# Substitutions in a minibinder against a CopG family protein

The target was a ribbon-helix-helix protein of the CopG family.

Target sequence: MPTISARIPEDLEAELEEYLESERINRSTAVRKLLAEGLNEWRRERAIDRFADGEVSLAKAAELAGVSVWEFADLVKEVDDAWVSADHLEADLDEL

Starting minibinder: SVPNVTIIEDEDNVTVIFSLDDDDDDDDEEVTFRFPKKYQRQIDRIIVRQRLREKQKGLDSKSAFDFVVDIMQRVAEKIRRKEQ

Predicted structure:
Amino acid sequence: MPTISARIPEDLEAELEEYLESERINRSTAVRKLLAEGLNEWRRERAIDRFADGEVSLAKAAELAGVSVWEFADLVKEVDDAWVSADHLEADLDEL
Amino acid sequence: SVPNVTIIEDEDNVTVIFSLDDDDDDDDEEVTFRFPKKYQRQIDRIIVRQRLREKQKGLDSKSAFDFVVDIMQRVAEKIRRKEQ
């Protein structure tokens, strides 16, 4: 299991201590959890961008984001309502 | 419960499977659509938009399934005509 280390500002360290107390977990566990959550969020944002740009298919984007196709559709709505407006469904059908 | 969607891609085709899996219902339903891969982006967009439309309408699971099947049947017909 690899070890990582980083220097962090005092205000961030204070927030980490508050988090430890709130979640009732040790520092090592908290860091792993926060890092995993941050990377998951980054992965999801990247998958959405690549899907919107046409670089990956819907199925591939959902796979990259680690979610179901329906969960991915919900994430896309949150980022770009104009792209996925339900009012455009009939126009999509007409463009085929 | 809501209808499930599975998308399977190979070199030439995209296959889209919608299924309704309800423990309270003896009648499990599944419908499969297969399209040429060149339509992948249009189909992906339609899948996302129909999902958002059904949520906007607040449909129950059976009605949502019927709605998505209707949309995809219309897609299949338009693509079939273009491929003639």
């Amino acid at each position: 299991m690899p070890t990582i280390s980083a220097r962090i500002p005092e205000d961030l360290e204070a927030e980490l201590e508050e988090y430890l107390e709130s979640e009732r977990i040790n520092r090592s566990t908290a860091v792993r959890k926060l890092l995993a959550e941050g990377l998951n969020e980054w992965r999801r944002e990247r998958a959405i961008d690549r899907f919107a740009d046409g670089e990956v298919s819907l199925a591939k984007a959902a796979e990259l984001a680690g979610v179901s196709v329906w969960e991915f559709a919900d994430l896309v709505k949150e980022v770009d309502d104009a792209w996925v407006s339900a009012d455009h469904l009939e126009a999509d059908l007409d463009e085929l | 419960s809501v209808p499930n969607v599975t998308i399977i891609e190979d070199e030439d085709n995209v296959t889209v499977i919608f299924s309704l899996d309800d423990d309270d219902d003896d009648d499990d339903e599944e419908v499969t659509f297969r399209f040429p891969k060149k339509y992948q982006r249009q189909i992906d967009r339609i899948i996302v938009r129909q999902r958002l439309r059904e949520k906007q309408k607040g449909l129950d699971s059976k009605s949502a399934f019927d709605f998505v099947v209707d949309i995809m049947q219309r897609v299949a017909e338009k693509i079939r005509r273009k491929e003639q």

All structures and binding effects described here were computed, and none was tested by experiment.

## 1. Ile7Arg

The first candidate replaced Ile7, which lay in the binder's first strand against target Leu58, Ala59 and Val69. It ranked worse than the starting design, which remained the template. No reliable binding mode emerged, probably because a long, charged side chain suited this nonpolar patch poorly.

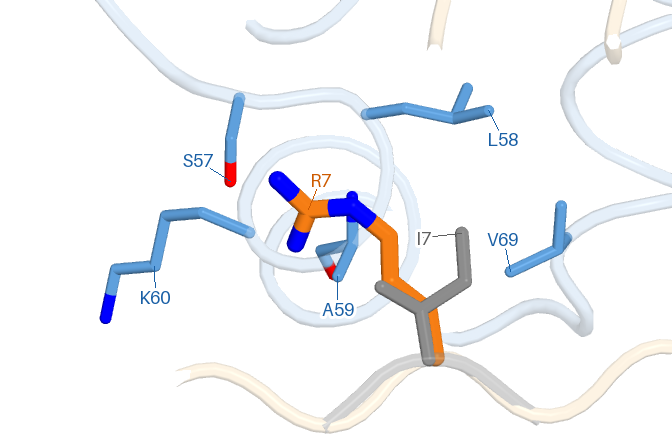
Ile7Arg laid onto the starting pose near target Leu58, Ala59 and Val69, with the old side chain gray, the new one orange and target residues blue. Dashes in these pictures mark polar contacts in a single prediction; the text follows the consensus of the predictions, so the two can differ.

## 2. Glu9Gly/Arg49Phe

Binder Glu9 hydrogen-bonded to target Ser57. Arg49, in the binder's first helix, formed a salt bridge with target Asp92, bonded to the Trp83 backbone and leaned on Val84 and His88. The calculation disfavored the pair and could not place the binder with confidence. Neither new side chain could make the old polar bonds, so either loss might have been responsible.

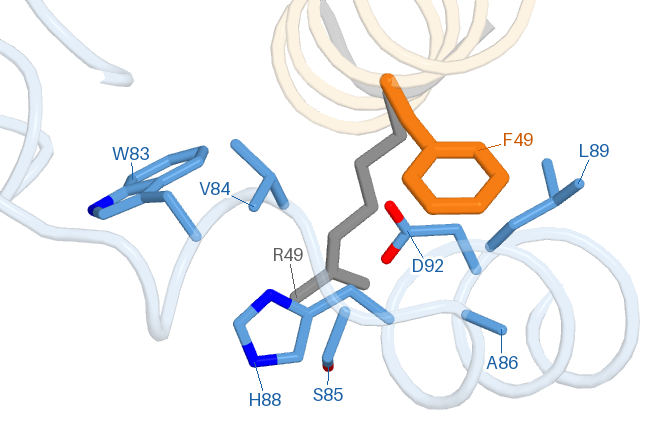
Arg49Phe beside target Trp83, Val84, His88 and Asp92.

## 3. Asp44Leu/Arg49His

Here the binder's Arg49, with its bridge to target Asp92, changed together with Asp44, which sat against target Phe51 and Leu58 and hydrogen-bonded to the Leu58 backbone. The candidate came out behind in the prediction, its placement uncertain. Leucine has no side-chain hydrogen-bond acceptor, and histidine is shorter than arginine and mostly uncharged, so both anchors may have suffered.

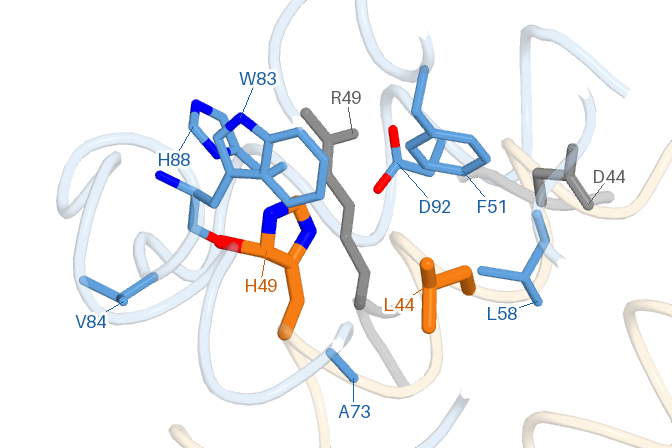
Asp44Leu and Arg49His with target Phe51, Leu58, Trp83 and Asp92.

## 4. Val16Glu

Val16, in the binder's second strand, had no consistent contact with the target. Glutamate there ranked worse and left the complex without a well-defined arrangement. Interface contacts did not explain this, though exchanging a good strand former for a charged residue could have unsettled the binder's own fold.

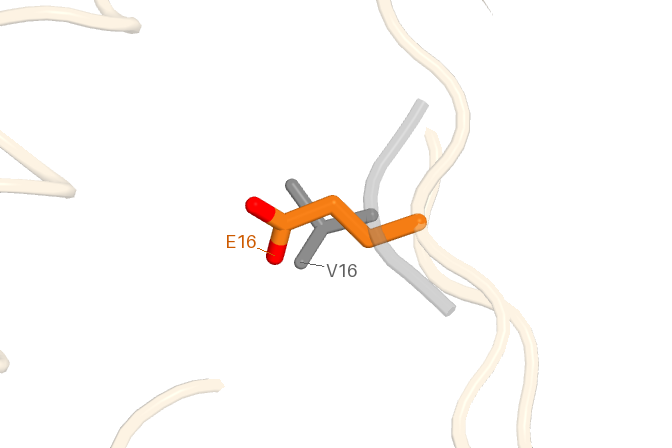
Val16Glu laid onto the starting pose, with no target residue near enough to draw.

## 5. Leu52Lys/Arg53Leu

In the binder's first helix, Leu52 rested on target Lys77 and Val84, while Arg53 touched target Ala86 and hydrogen-bonded to its backbone. This candidate ranked far better and became the template.

Lys52 bonded to the backbone of target Ala73, Asp74 and Val76 and lay against Val76 and Val84. Leu53 kept the contact with Ala86, without the hydrogen bond. Binder Val48 also reached target Val76, while Arg49 lost its bond to target Trp83. Lysine may have satisfied exposed carbonyls near the end of a target helix, and leucine may have suited the small, nonpolar alanine, but their contributions could not be separated here.

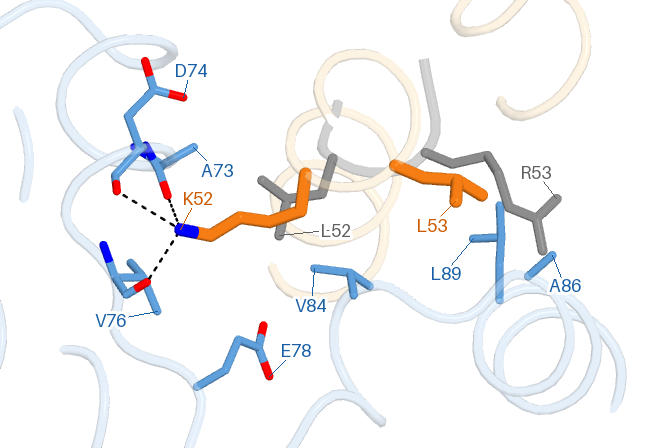
Leu52Lys and Arg53Leu near target Ala73, Asp74, Val76, Val84 and Ala86.

## 6. Val5Phe/Arg74Tyr

Val5, in the binder's first strand, met target Val69 and Trp70. Arg74, in its second helix, paired with target Glu90 and touched Leu93. The substitutions were predicted to destabilize the complex and were dropped.

Both aromatic rings kept the nonpolar contacts, but the Glu90 salt bridge disappeared. Despite gains elsewhere, binder Pro3 and Ile47 also lost interactions with target Trp70. The missing charge pair or the extra bulk beside the tryptophan could have accounted for the result.

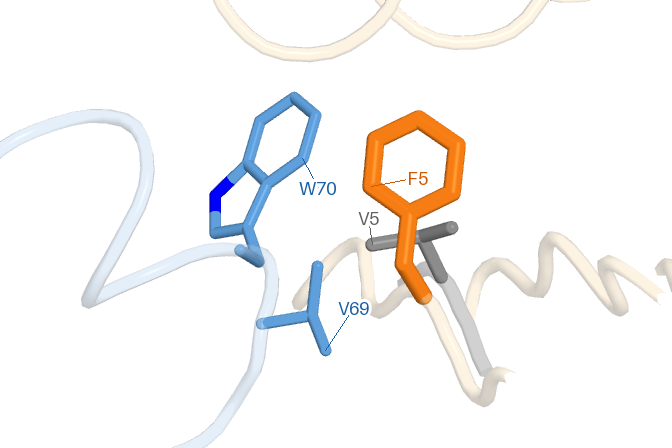
Val5Phe next to target Val69 and Trp70.

## 7. Ile47Glu/Lys78Phe

The binder's Ile47 was in contact with target Leu58 and Trp70, and its Lys78 bridged to target Asp94 while touching Leu96. The pair came out far behind in the prediction, with no dependable model of the complex. It put a charge by a hydrophobic surface and removed another from an acidic partner, and either change could have been costly.

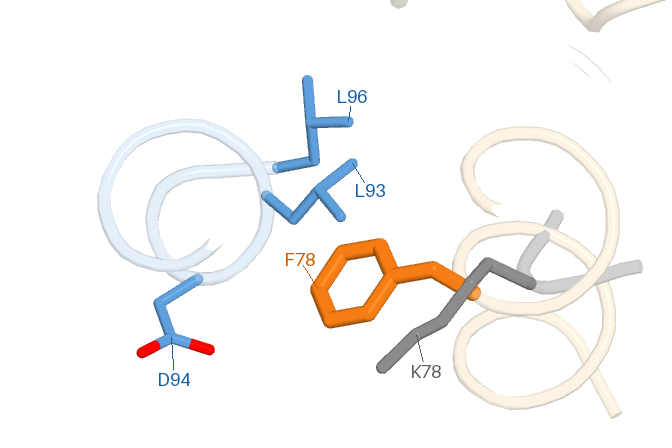
Lys78Phe with target Leu93, Asp94 and Leu96.

## 8. Phe18Met/Lys52Tyr

Phe18, in the binder's second strand, leaned on target Trp70, and binder Lys52 made the backbone bonds around target Asp74. The calculation disfavored this combination.

Met18 made no lasting target contact, although binder Val68 now reached Trp70. Tyr52 lay against target Lys77 and Val84 without the lysine's hydrogen bonds. Losing the aromatic contact at 18 and fitting a rigid ring at 52 were both plausible costs.

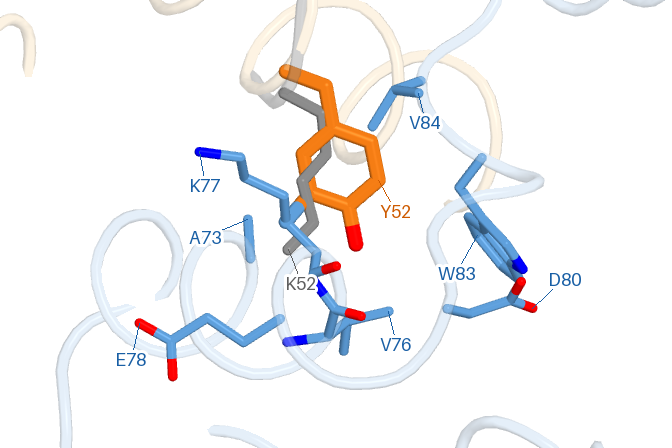
Lys52Tyr among target Ala73, Val76, Lys77 and Val84.

## 9. Ile47Asn

This time Ile47, the binder residue against target Leu58 and Trp70, changed alone. The ranking was essentially unchanged, and the template stayed as it was. Asn47 still touched Trp70 but no longer Leu58, suggesting that this position could accept a small, neutral polar group.

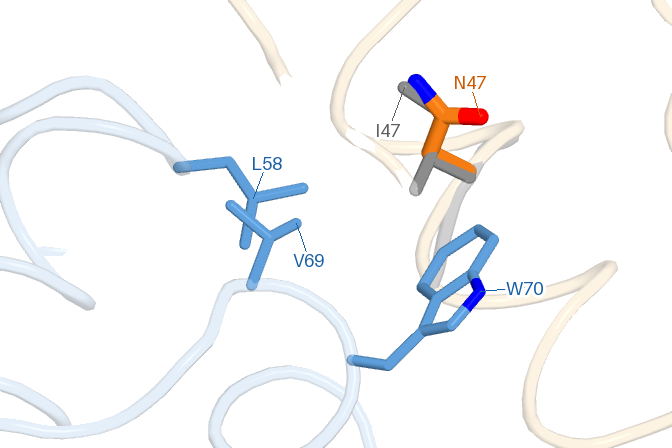
Ile47Asn beside target Leu58, Val69 and Trp70.

## 10. Asn4Glu

Asn4, in the binder's first strand, only grazed target Trp70. With glutamate there, the candidate came out about level in the prediction and was not kept. Glu4 was equally peripheral, so its charge probably found little to attract or repel, and a new contact between binder Arg49 and target Leu89 brought no evident benefit.

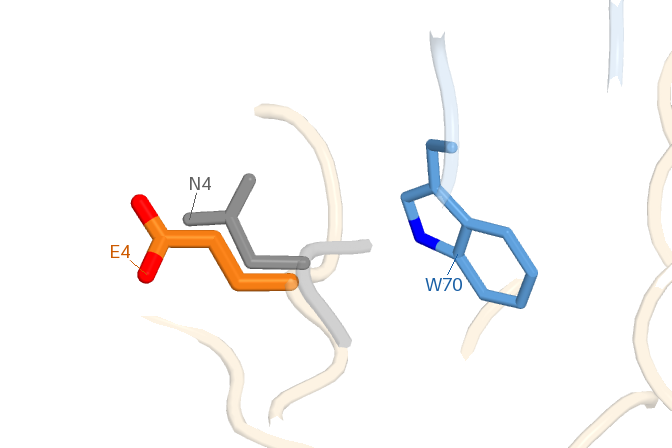
Asn4Glu near target Trp70.

## 11. Val48Ala/Phe67Ile

Binder Val48 nestled among target Phe51, Leu58, Ala73 and Val76, whereas Phe67, in the binder's second helix, merely brushed target Leu89. The candidate ranked far worse, and no convincing pose was found. Alanine may have left the hydrophobic pocket underfilled, but replacing the phenylalanine could also have disturbed the binder's internal packing.

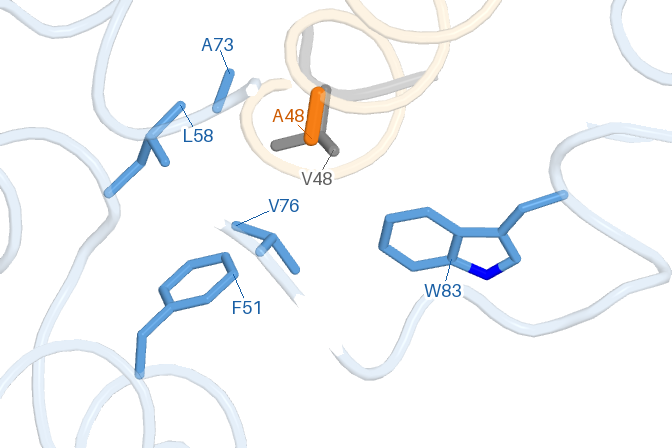
Val48Ala with target Phe51, Leu58, Ala73, Val76 and Trp83.

## 12. Asp44Glu/Ile46Arg

Asp44 held the binder's hydrogen bond to the target Leu58 backbone, and nearby Ile46 lay against target Asp92. Together the substitutions were predicted to destabilize the complex.

Glu44 preserved the bond and also touched target Ser57, while Arg46 left Asp92 for the backbone of target Val84. Further away, binder Pro3 and Phe18 lost interactions with target Trp70, and Ile7 with target Val69. The longer side chains may have shifted the binder enough to loosen that edge of the interface.

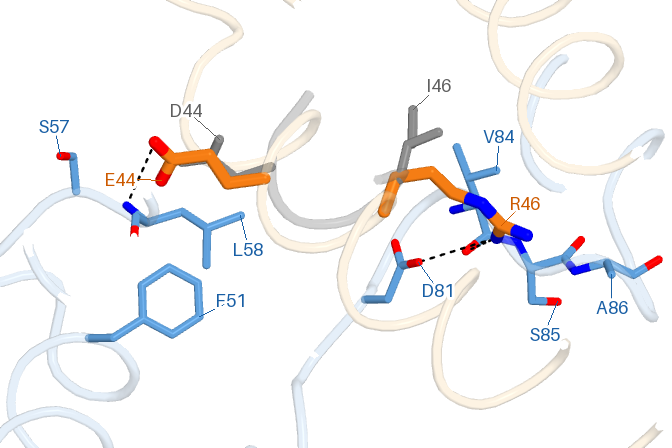
Asp44Glu and Ile46Arg with target Phe51, Ser57, Leu58 and Val84.

## 13. Arg51Ile/Ile79Val

Arg51, in the binder's first helix, lay across target Trp70 and Ala73 and formed a salt bridge with Asp74. Ile79, in the second helix, had no regular target partner. The calculation favored this candidate, making it the new template.

Ile51 retained the Trp70 and Ala73 contacts without the bridge, and Val79 just skimmed target Leu96. Packing on Trp70 reorganized, with binder Pro3 and Lys55 moving in and Val5 moving off. A compact hydrophobic residue plausibly suited this surface, although the gain belonged to the pair.

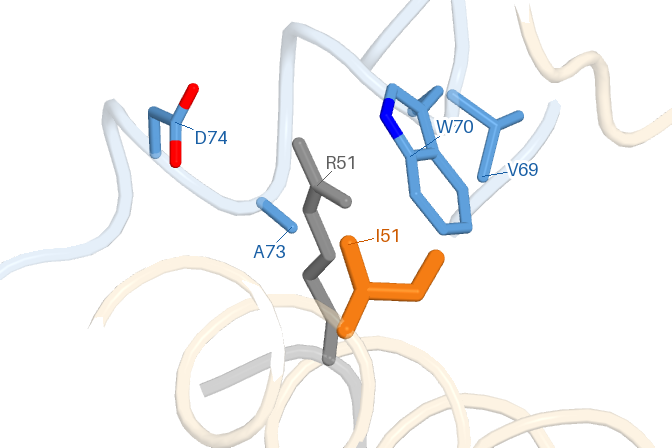
Arg51Ile against target Trp70, Ala73 and Asp74.

## 14. Asp44Tyr

Binder Asp44, still touching target Phe51 and bonded to the Leu58 backbone, was now replaced on its own. The candidate came out far behind in the prediction.

Tyr44 contacted target Phe51, Ser57 and Leu58 but made no backbone bond. Binder Glu9 and Arg41 also lost their hydrogen bonds to target Ser57 and Phe51, respectively. The site seemed to need a short acceptor, which would fit the poorer rankings of the leucine and glutamate candidates too.

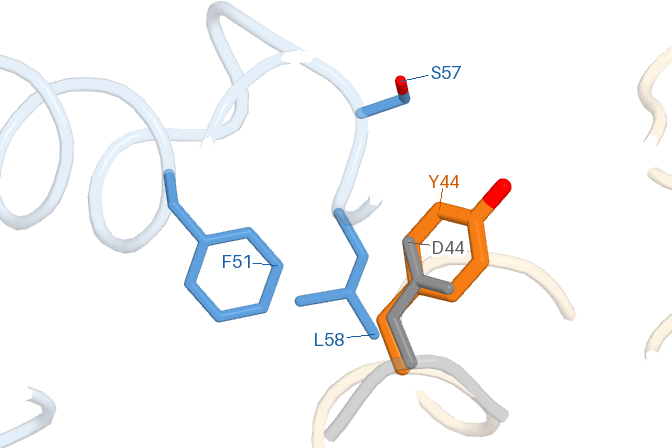
Asp44Tyr beside target Phe51, Ser57 and Leu58.

## 15. Ile47Phe/Leu53Asp

In this template, binder Ile47 touched target Leu58 and binder Leu53 touched target Val84. Changing both ranked worse.

Phe47 spread over target Leu58, Val69 and Trp70, while Asp53 hardly reached target Ser85. Binder Ile7 lost target Leu58, and Lys52 lost its bond to target Asp74. The ring may have crowded its neighbors, or aspartate may have forfeited useful nonpolar packing near the target's acidic tail.

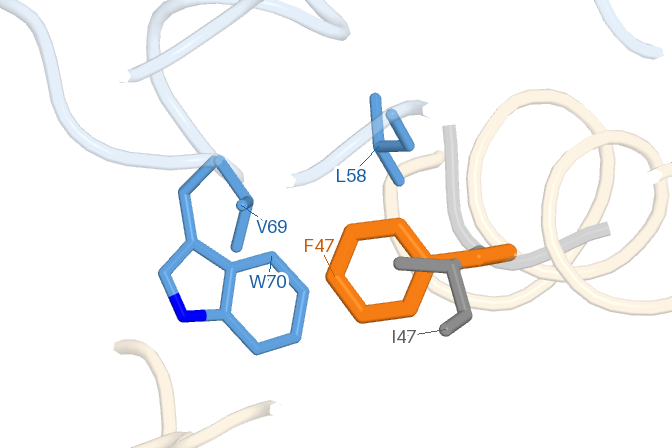
Ile47Phe with target Leu58, Val69 and Trp70.

## 16. Arg41Tyr/Asp44His

Both binder residues gripped the target's main chain, Arg41 at Phe51 and Ala52, and Asp44 at Leu58. The calculation strongly disfavored the pair and gave no trustworthy placement. The rings probably could not reproduce those closely spaced hydrogen bonds, though the share due to each was unknown.

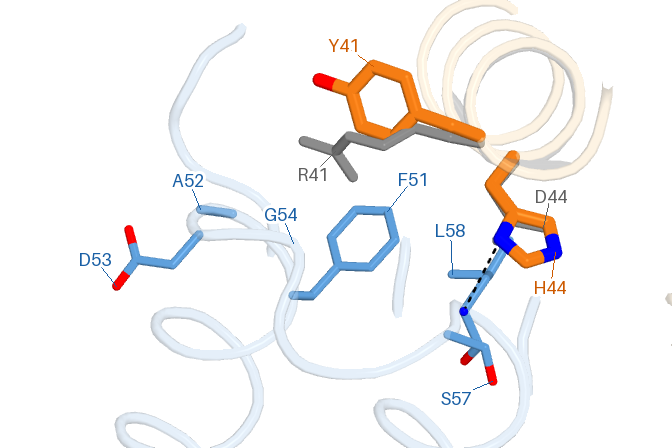
Arg41Tyr and Asp44His near target Phe51, Ala52, Gly54 and Leu58.

## 17. Lys52Leu

Binder Lys52 was by now bonded only to the backbone of target Asp74. Restoring the original leucine was predicted to stabilize the complex, and the substitution was kept.

Leu52 settled against target Ala73, Lys77, Trp83 and Val84. Binder Arg45 gained a salt bridge to target Asp92, while Lys78 lost its bridge to target Asp94. Filling this largely nonpolar site with a flexible hydrophobic side chain seemed worth more than the hydrogen bond. This hinted that Leu53 had driven the gain in candidate 5, although the background had since changed.

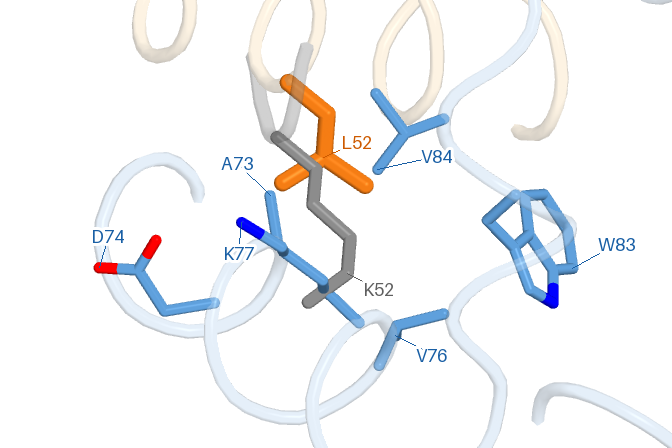
Lys52Leu among target Ala73, Lys77, Trp83 and Val84.

## What the predictions favored

Candidate 17 was the best overall. It carried Arg51Ile/Arg53Leu/Ile79Val, ranked far better than the starting design and had a confidently predicted interface.

Final sequence: SVPNVTIIEDEDNVTVIFSLDDDDDDDDEEVTFRFPKKYQRQIDRIIVRQILLEKQKGLDSKSAFDFVVDIMQRVAEKVRRKEQ

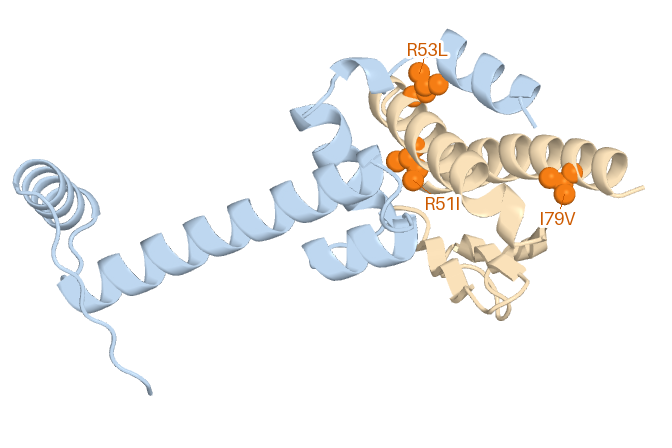
The final complex, with the target pale blue, the binder pale orange and side chains that differ from the start as orange spheres.

The binder's first helix carried most of the modeled interface, and the predictions favored aliphatic side chains along it. Val48 filled the pocket by target Phe51, Leu58 and Val76, Ile51 covered target Trp70 and Ala73, Leu52 met target Trp83 and Val84, and Leu53 lay by target Ala86 and Leu89. From the first strand, binder Val5 and Ile7 extended this cover to target Val69 and Ala59. Only the residues at 7 and 52 were tested singly.

The favored designs also kept polar anchors. The best supported was binder Asp44, a short acceptor for the target Leu58 backbone. Binder Arg45 and Arg49 paired with target Asp92, Lys55 with target Asp74, and Arg74 with target Glu90. Position 4 tolerated glutamate and position 47 asparagine, neither with a predicted gain.

The calculations argued against arginine at binder position 7, glutamate at 16 and any tested replacement of Asp44, most clearly tyrosine. Paired substitutions gave less certain warnings against shrinking Val48, putting acids at 47 or 53, and exchanging the basic residues at 41, 49, 74 or 78 for aromatic rings.